The starting design was a 118-residue nanobody, modelled against a strand, a helix and the adjoining loop of a cytoplasmic protein from Agaricomycetes. All structures and binding changes were computed, and none was confirmed by measurement.

Target sequence: MSALTNVALPITKATITVRVIKSFEYRTERSLVLHELDLQKTTVGELKNIAKQAVKSGPGWKAYRNVDLDTLKLYTKAHGAKTSNLIINLDHDDWILGDESKTLAEVGLENETEVSFFNREAYEKYRLNPEIRWDVSG

Starting design: QVQLQESGGGLVQAGGSLRLSCAASGTISIIFFMGWYRQAPGKERELVAGIFIDGTTNYADSVKSRFTISRDNAKNTVYLQMNSLKPEDTAVYYCAAVVWDGDLYFYWGQGTQVTVSS

Folding the sequences together gives this model.
Amino acid sequence: MSALTNVALPITKATITVRVIKSFEYRTERSLVLHELDLQKTTVGELKNIAKQAVKSGPGWKAYRNVDLDTLKLYTKAHGAKTSNLIINLDHDDWILGDESKTLAEVGLENETEVSFFNREAYEKYRLNPEIRWDVSG
Amino acid sequence: QVQLQESGGGLVQAGGSLRLSCAASGTISIIFFMGWYRQAPGKERELVAGIFIDGTTNYADSVKSRFTISRDNAKNTVYLQMNSLKPEDTAVYYCAAVVWDGDLYFYWGQGTQVTVSS
């Protein structure tokens, strides 16, 4: 039903990457890939809960279990990613997926979309002083 | 590959009870979630009840206290006990599972009809 490229799989059987962030200042992140996801039937809240459980119980995620993961934000769109920050897009506040009742399709996810999953308080702290991280980690 | 087989749907009078079962089979690694969604005609599919790998359960507000989800880990099977059924519970009920196999994979059953007559 959709065009070939970024929708080579239909939005009812999409692949989504969740970039789980442990630390913004140390750029510690790991990707969780979800296949066969129905973006028209899965809500933001459901994606959060699945990702939280995968981190809590999944093999290889032990180092991420002390982070209070509460916020999803679009990392890239097909034509929208112009950020110089490799860990997260700091510019697009409207990319934070705040309405947990919306479906993933409604909030703009497509096949092969990447989203960031992180602690909101840590993100807001980092956003205020991103250059301190560069100076300290040097 | 994982297959989900639903059973237990049917026609029941209001106030009655049904028990749905969903068995997962095939090459199954780790099940992070199994649950039930429903879709009534002209409405969006909604989560009814689900159970996560750590035993945490979620229920839609409209079914809380009337429906109970449970599982048998040895059989990779989830059950939905539906009591005090109402006509608005009429829908196709779909089993869903999320399975870890290197990545996460979503699986859906084909659905079973539940019809509650007044």

Numbering runs sequentially along each chain, not by an antibody scheme. In the binder's CDR3 loop, Leu104 formed backbone hydrogen bonds with target strand residues Val33 and His35, and Phe106 did so with His35. Binder Phe32 (CDR1) and Phe52 (CDR2) lay against the helix, where binder Asp54 formed a salt bridge with target Lys56.

Relative to the start, Ile30Val, Phe32Leu and Val98Leu made the nanobody a better predicted binder. Binder Leu32 kept the contacts with target Gln53 and Ala54, Leu98 in CDR3 kept that with target Ile50, and position 30 still had no stable partner. The unchanged contacts did not explain the gain. This mutant became the running best.

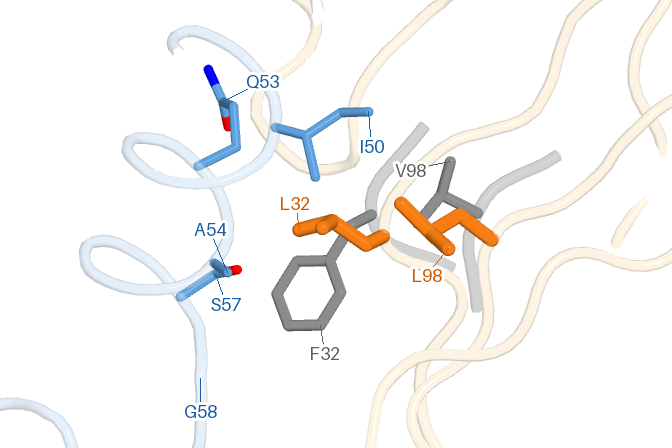
Phe32Leu and Val98Leu near target Ile50, Gln53 and Ala54, with old side chains gray, new ones orange and target residues blue. Each close-up shows one of several predicted models, with close polar atoms joined by dashes; the text counts only contacts that most of the models share.

With Trp100Phe and Phe106Pro swapped into CDR3, the mutant ended up a stronger predicted binder. Phe100 covered target Leu32, Ala54, Gly58 and Pro59 as tryptophan had, suggesting that one ring sufficed. Pro106, lacking an amide hydrogen, gave up the backbone bond to target His35 and rested on His35 and Glu36. Binder Tyr105 gained a hydrogen bond to His35, and binder Val30 reached Pro59. Both substitutions were carried forward.

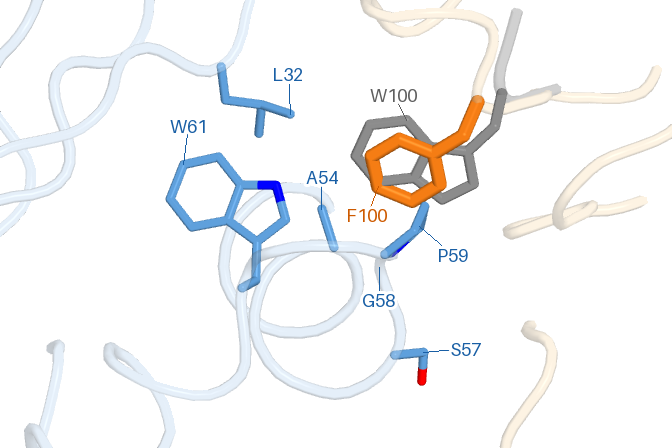
Trp100Phe among target Leu32, Ala54, Gly58 and Pro59.

Against the running best, Val30Arg, Thr56Asp and Leu98Ile were predicted to leave a much poorer binder. Arg30 added a hydrogen bond to the backbone of target Ser57, Asp56 added one to target Gln53, and Ile98 packed more fully on target Ile50. These gains left the decline unexplained.

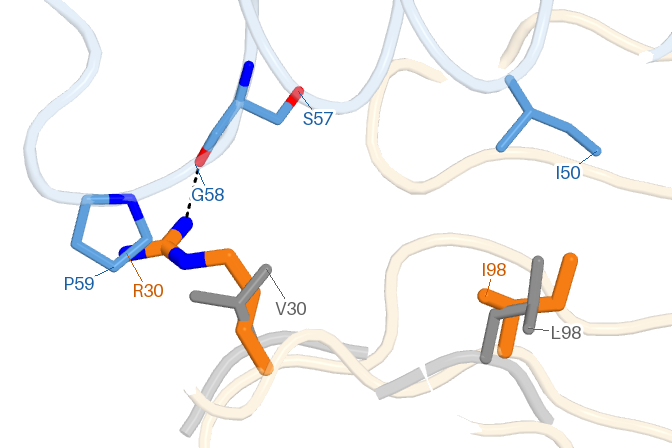
Val30Arg and Leu98Ile with target Ile50, Ser57 and Pro59.

Introducing Phe52Met, Ile53Val and Pro106Ser sharply lowered predicted affinity. Met52 exchanged target Ile50 for Asn49, Val53 remained marginal, and Ser106 only grazed proline's former partners. Binder Val30 left target Pro59 and binder Tyr105 lost its hydrogen bond, suggesting that the loops had shifted.

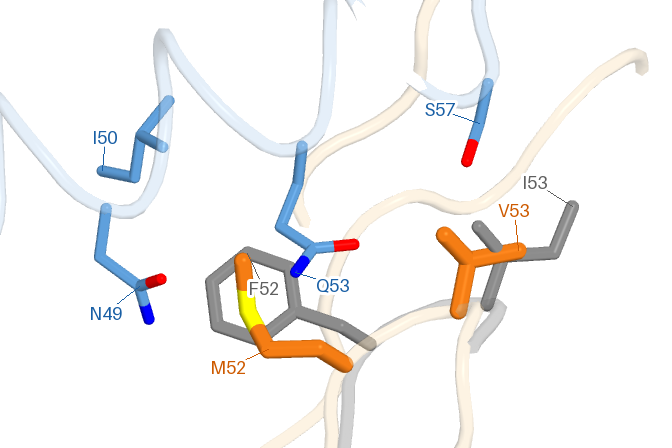
Phe52Met and Ile53Val beside target Asn49, Ile50, Gln53 and Ser57.

Asp103Glu and Pro106Trp made the nanobody a poorer predicted binder than the running best. In CDR3, Glu103 reproduced aspartate's contacts with target Val33 and His35. Trp106 kept target Glu36 but not His35, and binder Tyr105 lost its bond to that histidine, which may explain the decline.

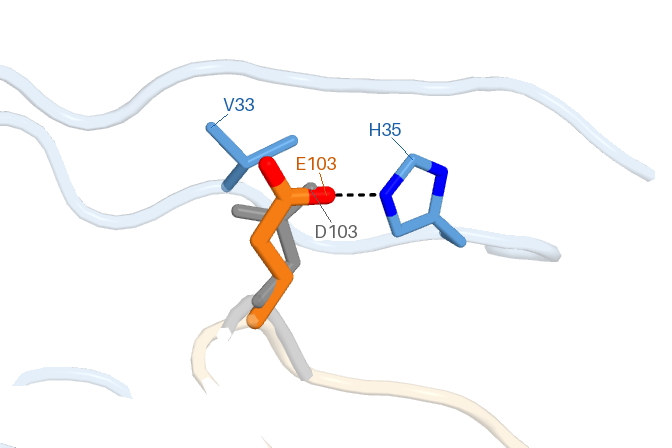
Asp103Glu beside target Val33 and His35.

With Asp54Gln, Asp103Ala and Pro106Leu, the mutant ended up a far weaker predicted binder. It could not be placed reliably, so its contacts were unknown. The removed carboxylates had engaged target Gln53, Lys56 and His35, a plausible cost that could not be separated from losing the proline.

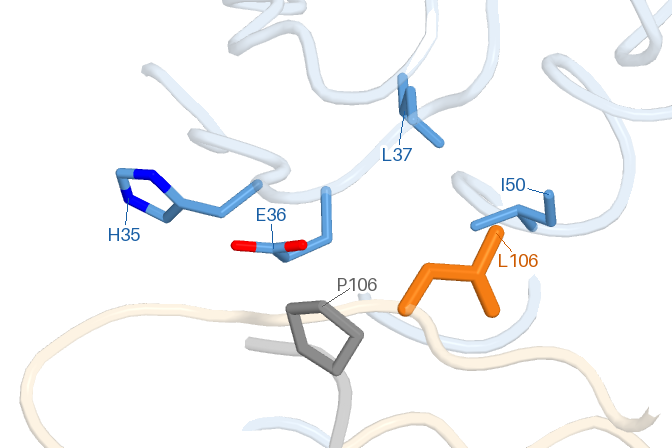
Pro106Leu with target His35, Glu36, Leu37 and Ile50.

Against the running best, Phe33Trp, Asp103Glu and Pro106Trp were predicted to leave a poorer binder. Neither aromatic residue at binder position 33 made lasting contact, and the larger one did not rescue the other two substitutions. Glu103 again preserved its contacts, while Trp106 only brushed the target and binder Tyr105 lost its hydrogen bond.

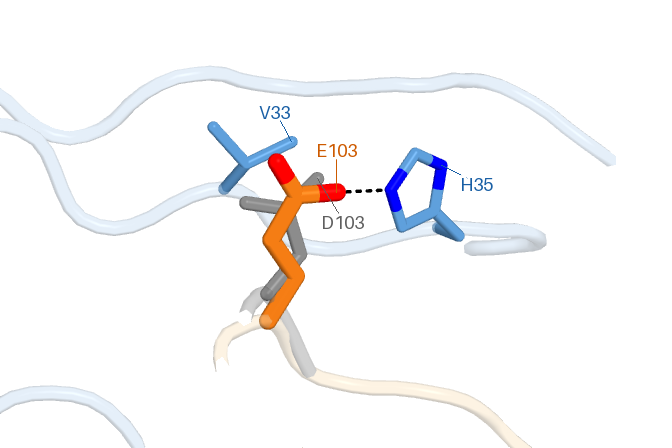
Asp103Glu next to target Val33 and His35.

Introducing Leu32Gln and Leu104Gln into the binder greatly lowered predicted affinity, and no dependable pose emerged. Binder Leu32 had rested on target Gln53 and Ala54, and Leu104 on target Leu32 and Leu34. Polar amides probably suited these largely hydrophobic surfaces poorly.

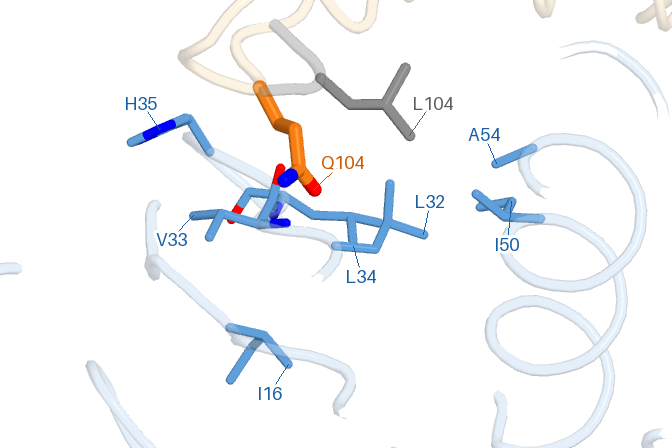
Leu104Gln, laid onto the earlier design's pose, near target Leu32, Val33, Leu34 and His35.

Relative to the running best, Leu32Pro and Leu104Ser made the nanobody a far poorer predicted binder. Ser104 kept the backbone bonds but lost the packing on target Leu32 and Leu34. Pro32 met target Ser57 instead of Gln53 and Ala54, and binder Asp54 lost its salt bridge. Backbone pairing alone appeared insufficient.

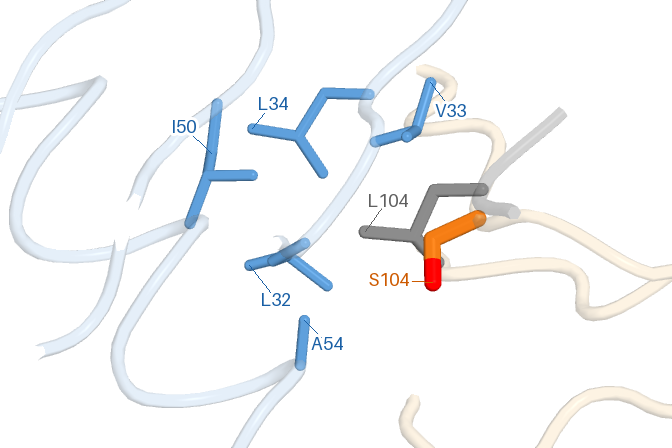
Leu104Ser near target Leu32, Val33 and Leu34.

With Ser29Glu, Ile31Val and Asp101Val swapped in, the mutant ended up a stronger predicted binder. In CDR1, the longer Glu29 lay against target Pro59, which serine had only skimmed. Binder positions 31 and 101 had no stable contacts before or after, and binder Leu104 lost target Leu32. The added reach may have helped, but it was not tested alone. All three substitutions entered the running best.

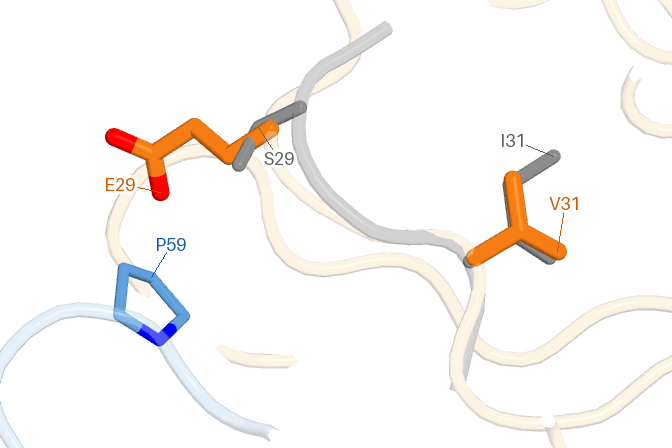
Ser29Glu and Ile31Val with target Pro59.

Against the new running best, Phe52Ile, Leu104Gly and Pro106Ala were predicted to leave a much poorer binder. Ile52 still met target Gln53, and Ala106 restored a backbone bond to target His35. However, Gly104 had no side chain to cover target Leu34, and binder Asp54 and Tyr105 lost their hydrogen bonds. These losses apparently outweighed the recovered bond.

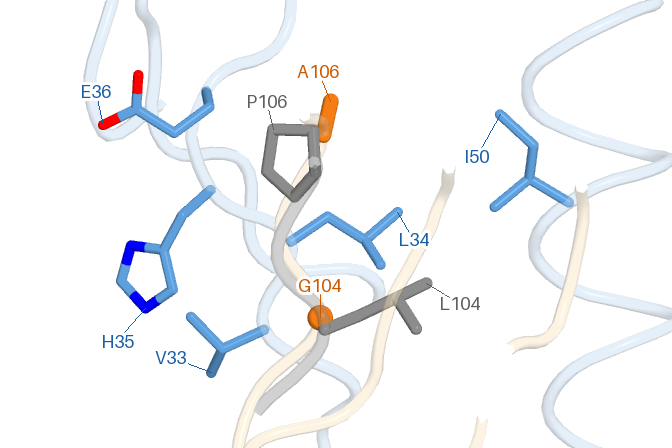
Leu104Gly and Pro106Ala along target Val33, Leu34, His35 and Glu36.

Introducing Leu32Phe and Tyr105Trp into the binder sharply lowered predicted affinity. Phe32 retained leucine's partners, whereas Trp105 lay on target His35 and Glu36 without tyrosine's hydrogen bond. Binder Leu98 also left target Ile50, so the larger rings may have disturbed the fit.

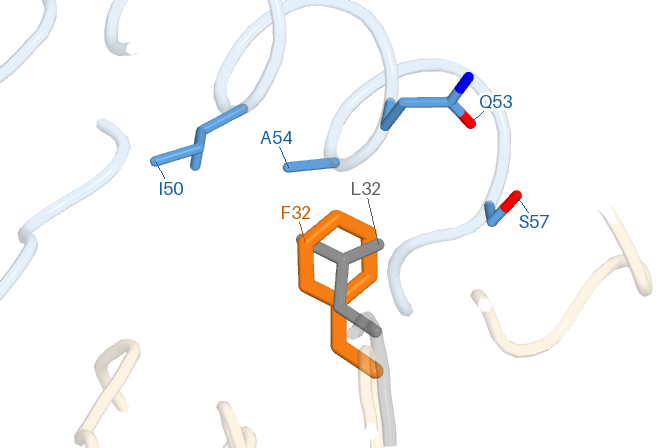
Binder Leu32Phe beside target Gln53 and Ala54.

Leu104Met, Tyr105Asp and Pro106Asp made the nanobody a far poorer predicted binder than the running best, with no reliable placement. The replaced residues had followed the target strand from Val33 to Glu36. Adjacent aspartates near that glutamate may have been repelled.

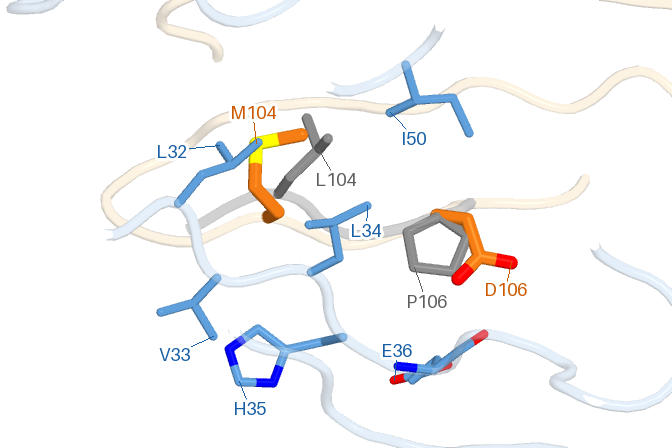
Leu104Met and Pro106Asp, laid onto the earlier design's pose, near target Leu34, His35 and Glu36.

With Phe52Tyr, Asp54Lys and Tyr105Gln, the mutant ended up a weaker predicted binder. Tyr52 stayed on target Gln53. Lys54 touched target Lys56 and Ser57 but lost both the salt bridge, as expected from charge reversal, and the hydrogen bond to Gln53. Gln105 rested on target His35 without bonding to it.

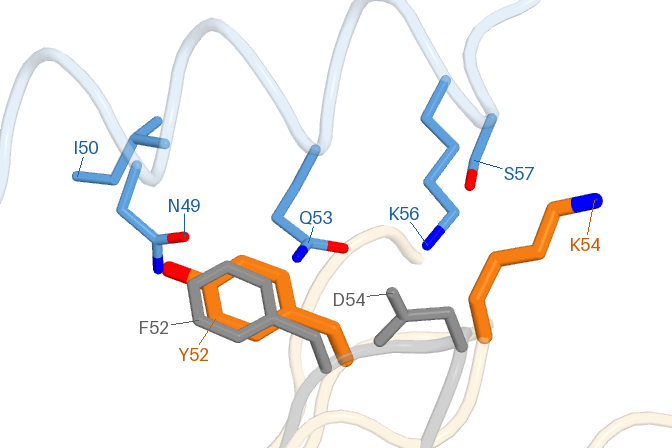
Asp54Lys and Phe52Tyr near target Gln53, Lys56 and Ser57.

Against the running best, Phe52Met, Leu104Met and Tyr105Thr were predicted to leave a much poorer binder. Met52 kept target Gln53, and Met104 extended its packing to target Leu32 and Ala54. The short Thr105 scarcely reached target His35, and binder Asp54 lost its salt bridge. Broader packing apparently could not replace these polar interactions.

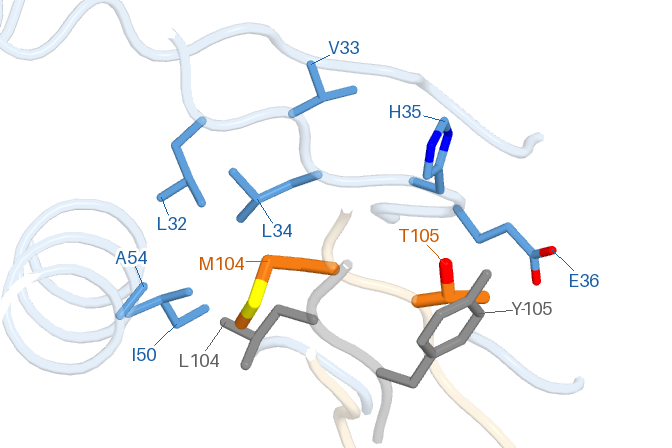
Leu104Met and Tyr105Thr with target Leu32, Leu34, His35 and Ala54.

Introducing Leu32Phe, Asp103Ser and Tyr105Leu into the binder greatly lowered predicted affinity and left the pose uncertain. Binder Asp103 and Tyr105 had both hydrogen-bonded to target His35, so replacing them may have loosened the strand contact. Added bulk against the helix at binder position 32 could also have contributed.

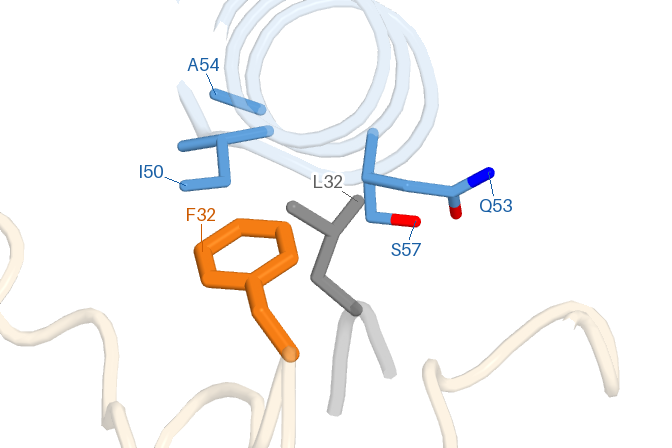
Binder Leu32Phe near target Ile50, Gln53, Ala54 and Ser57.

The best design overall combined Ser29Glu, Ile30Val, Ile31Val, Phe32Leu, Val98Leu, Trp100Phe, Asp101Val and Phe106Pro. It had a confidently modelled interface and was predicted to bind far better than the start.

Final design: QVQLQESGGGLVQAGGSLRLSCAASGTIEVVLFMGWYRQAPGKERELVAGIFIDGTTNYADSVKSRFTISRDNAKNTVYLQMNSLKPEDTAVYYCAALVFVGDLYPYWGQGTQVTVSS

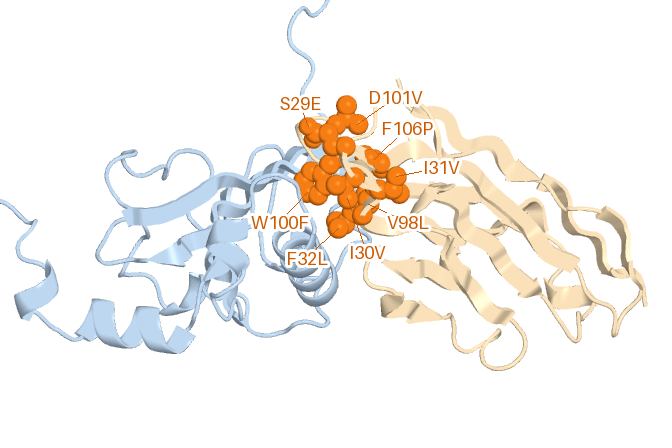
The final complex, with the target pale blue, the binder pale orange and side chains that differ from the start as orange spheres.

Along the target strand, the predictions favored a CDR3 with Leu104 paired to the backbone and covering target Leu34, Asp103 and Tyr105 hydrogen-bonded to target His35, and Pro106 against target Glu36. On the helix, they favored hydrophobic binder residues Leu32, Phe52 and Leu98, with acidic Asp54 facing target Gln53 and Lys56. Binder Phe100 spanned strand, helix and loop, joining Glu29 and Val30 around target Pro59.

Because substitutions came in groups, preferences at single positions remained inferences. The predictions disfavored mutants that replaced binder Leu104 with a small or polar residue, or even methionine, exchanged Leu32 or Pro106, removed the negative charge at position 54, or broke the hydrogen bond between binder Tyr105 and target His35.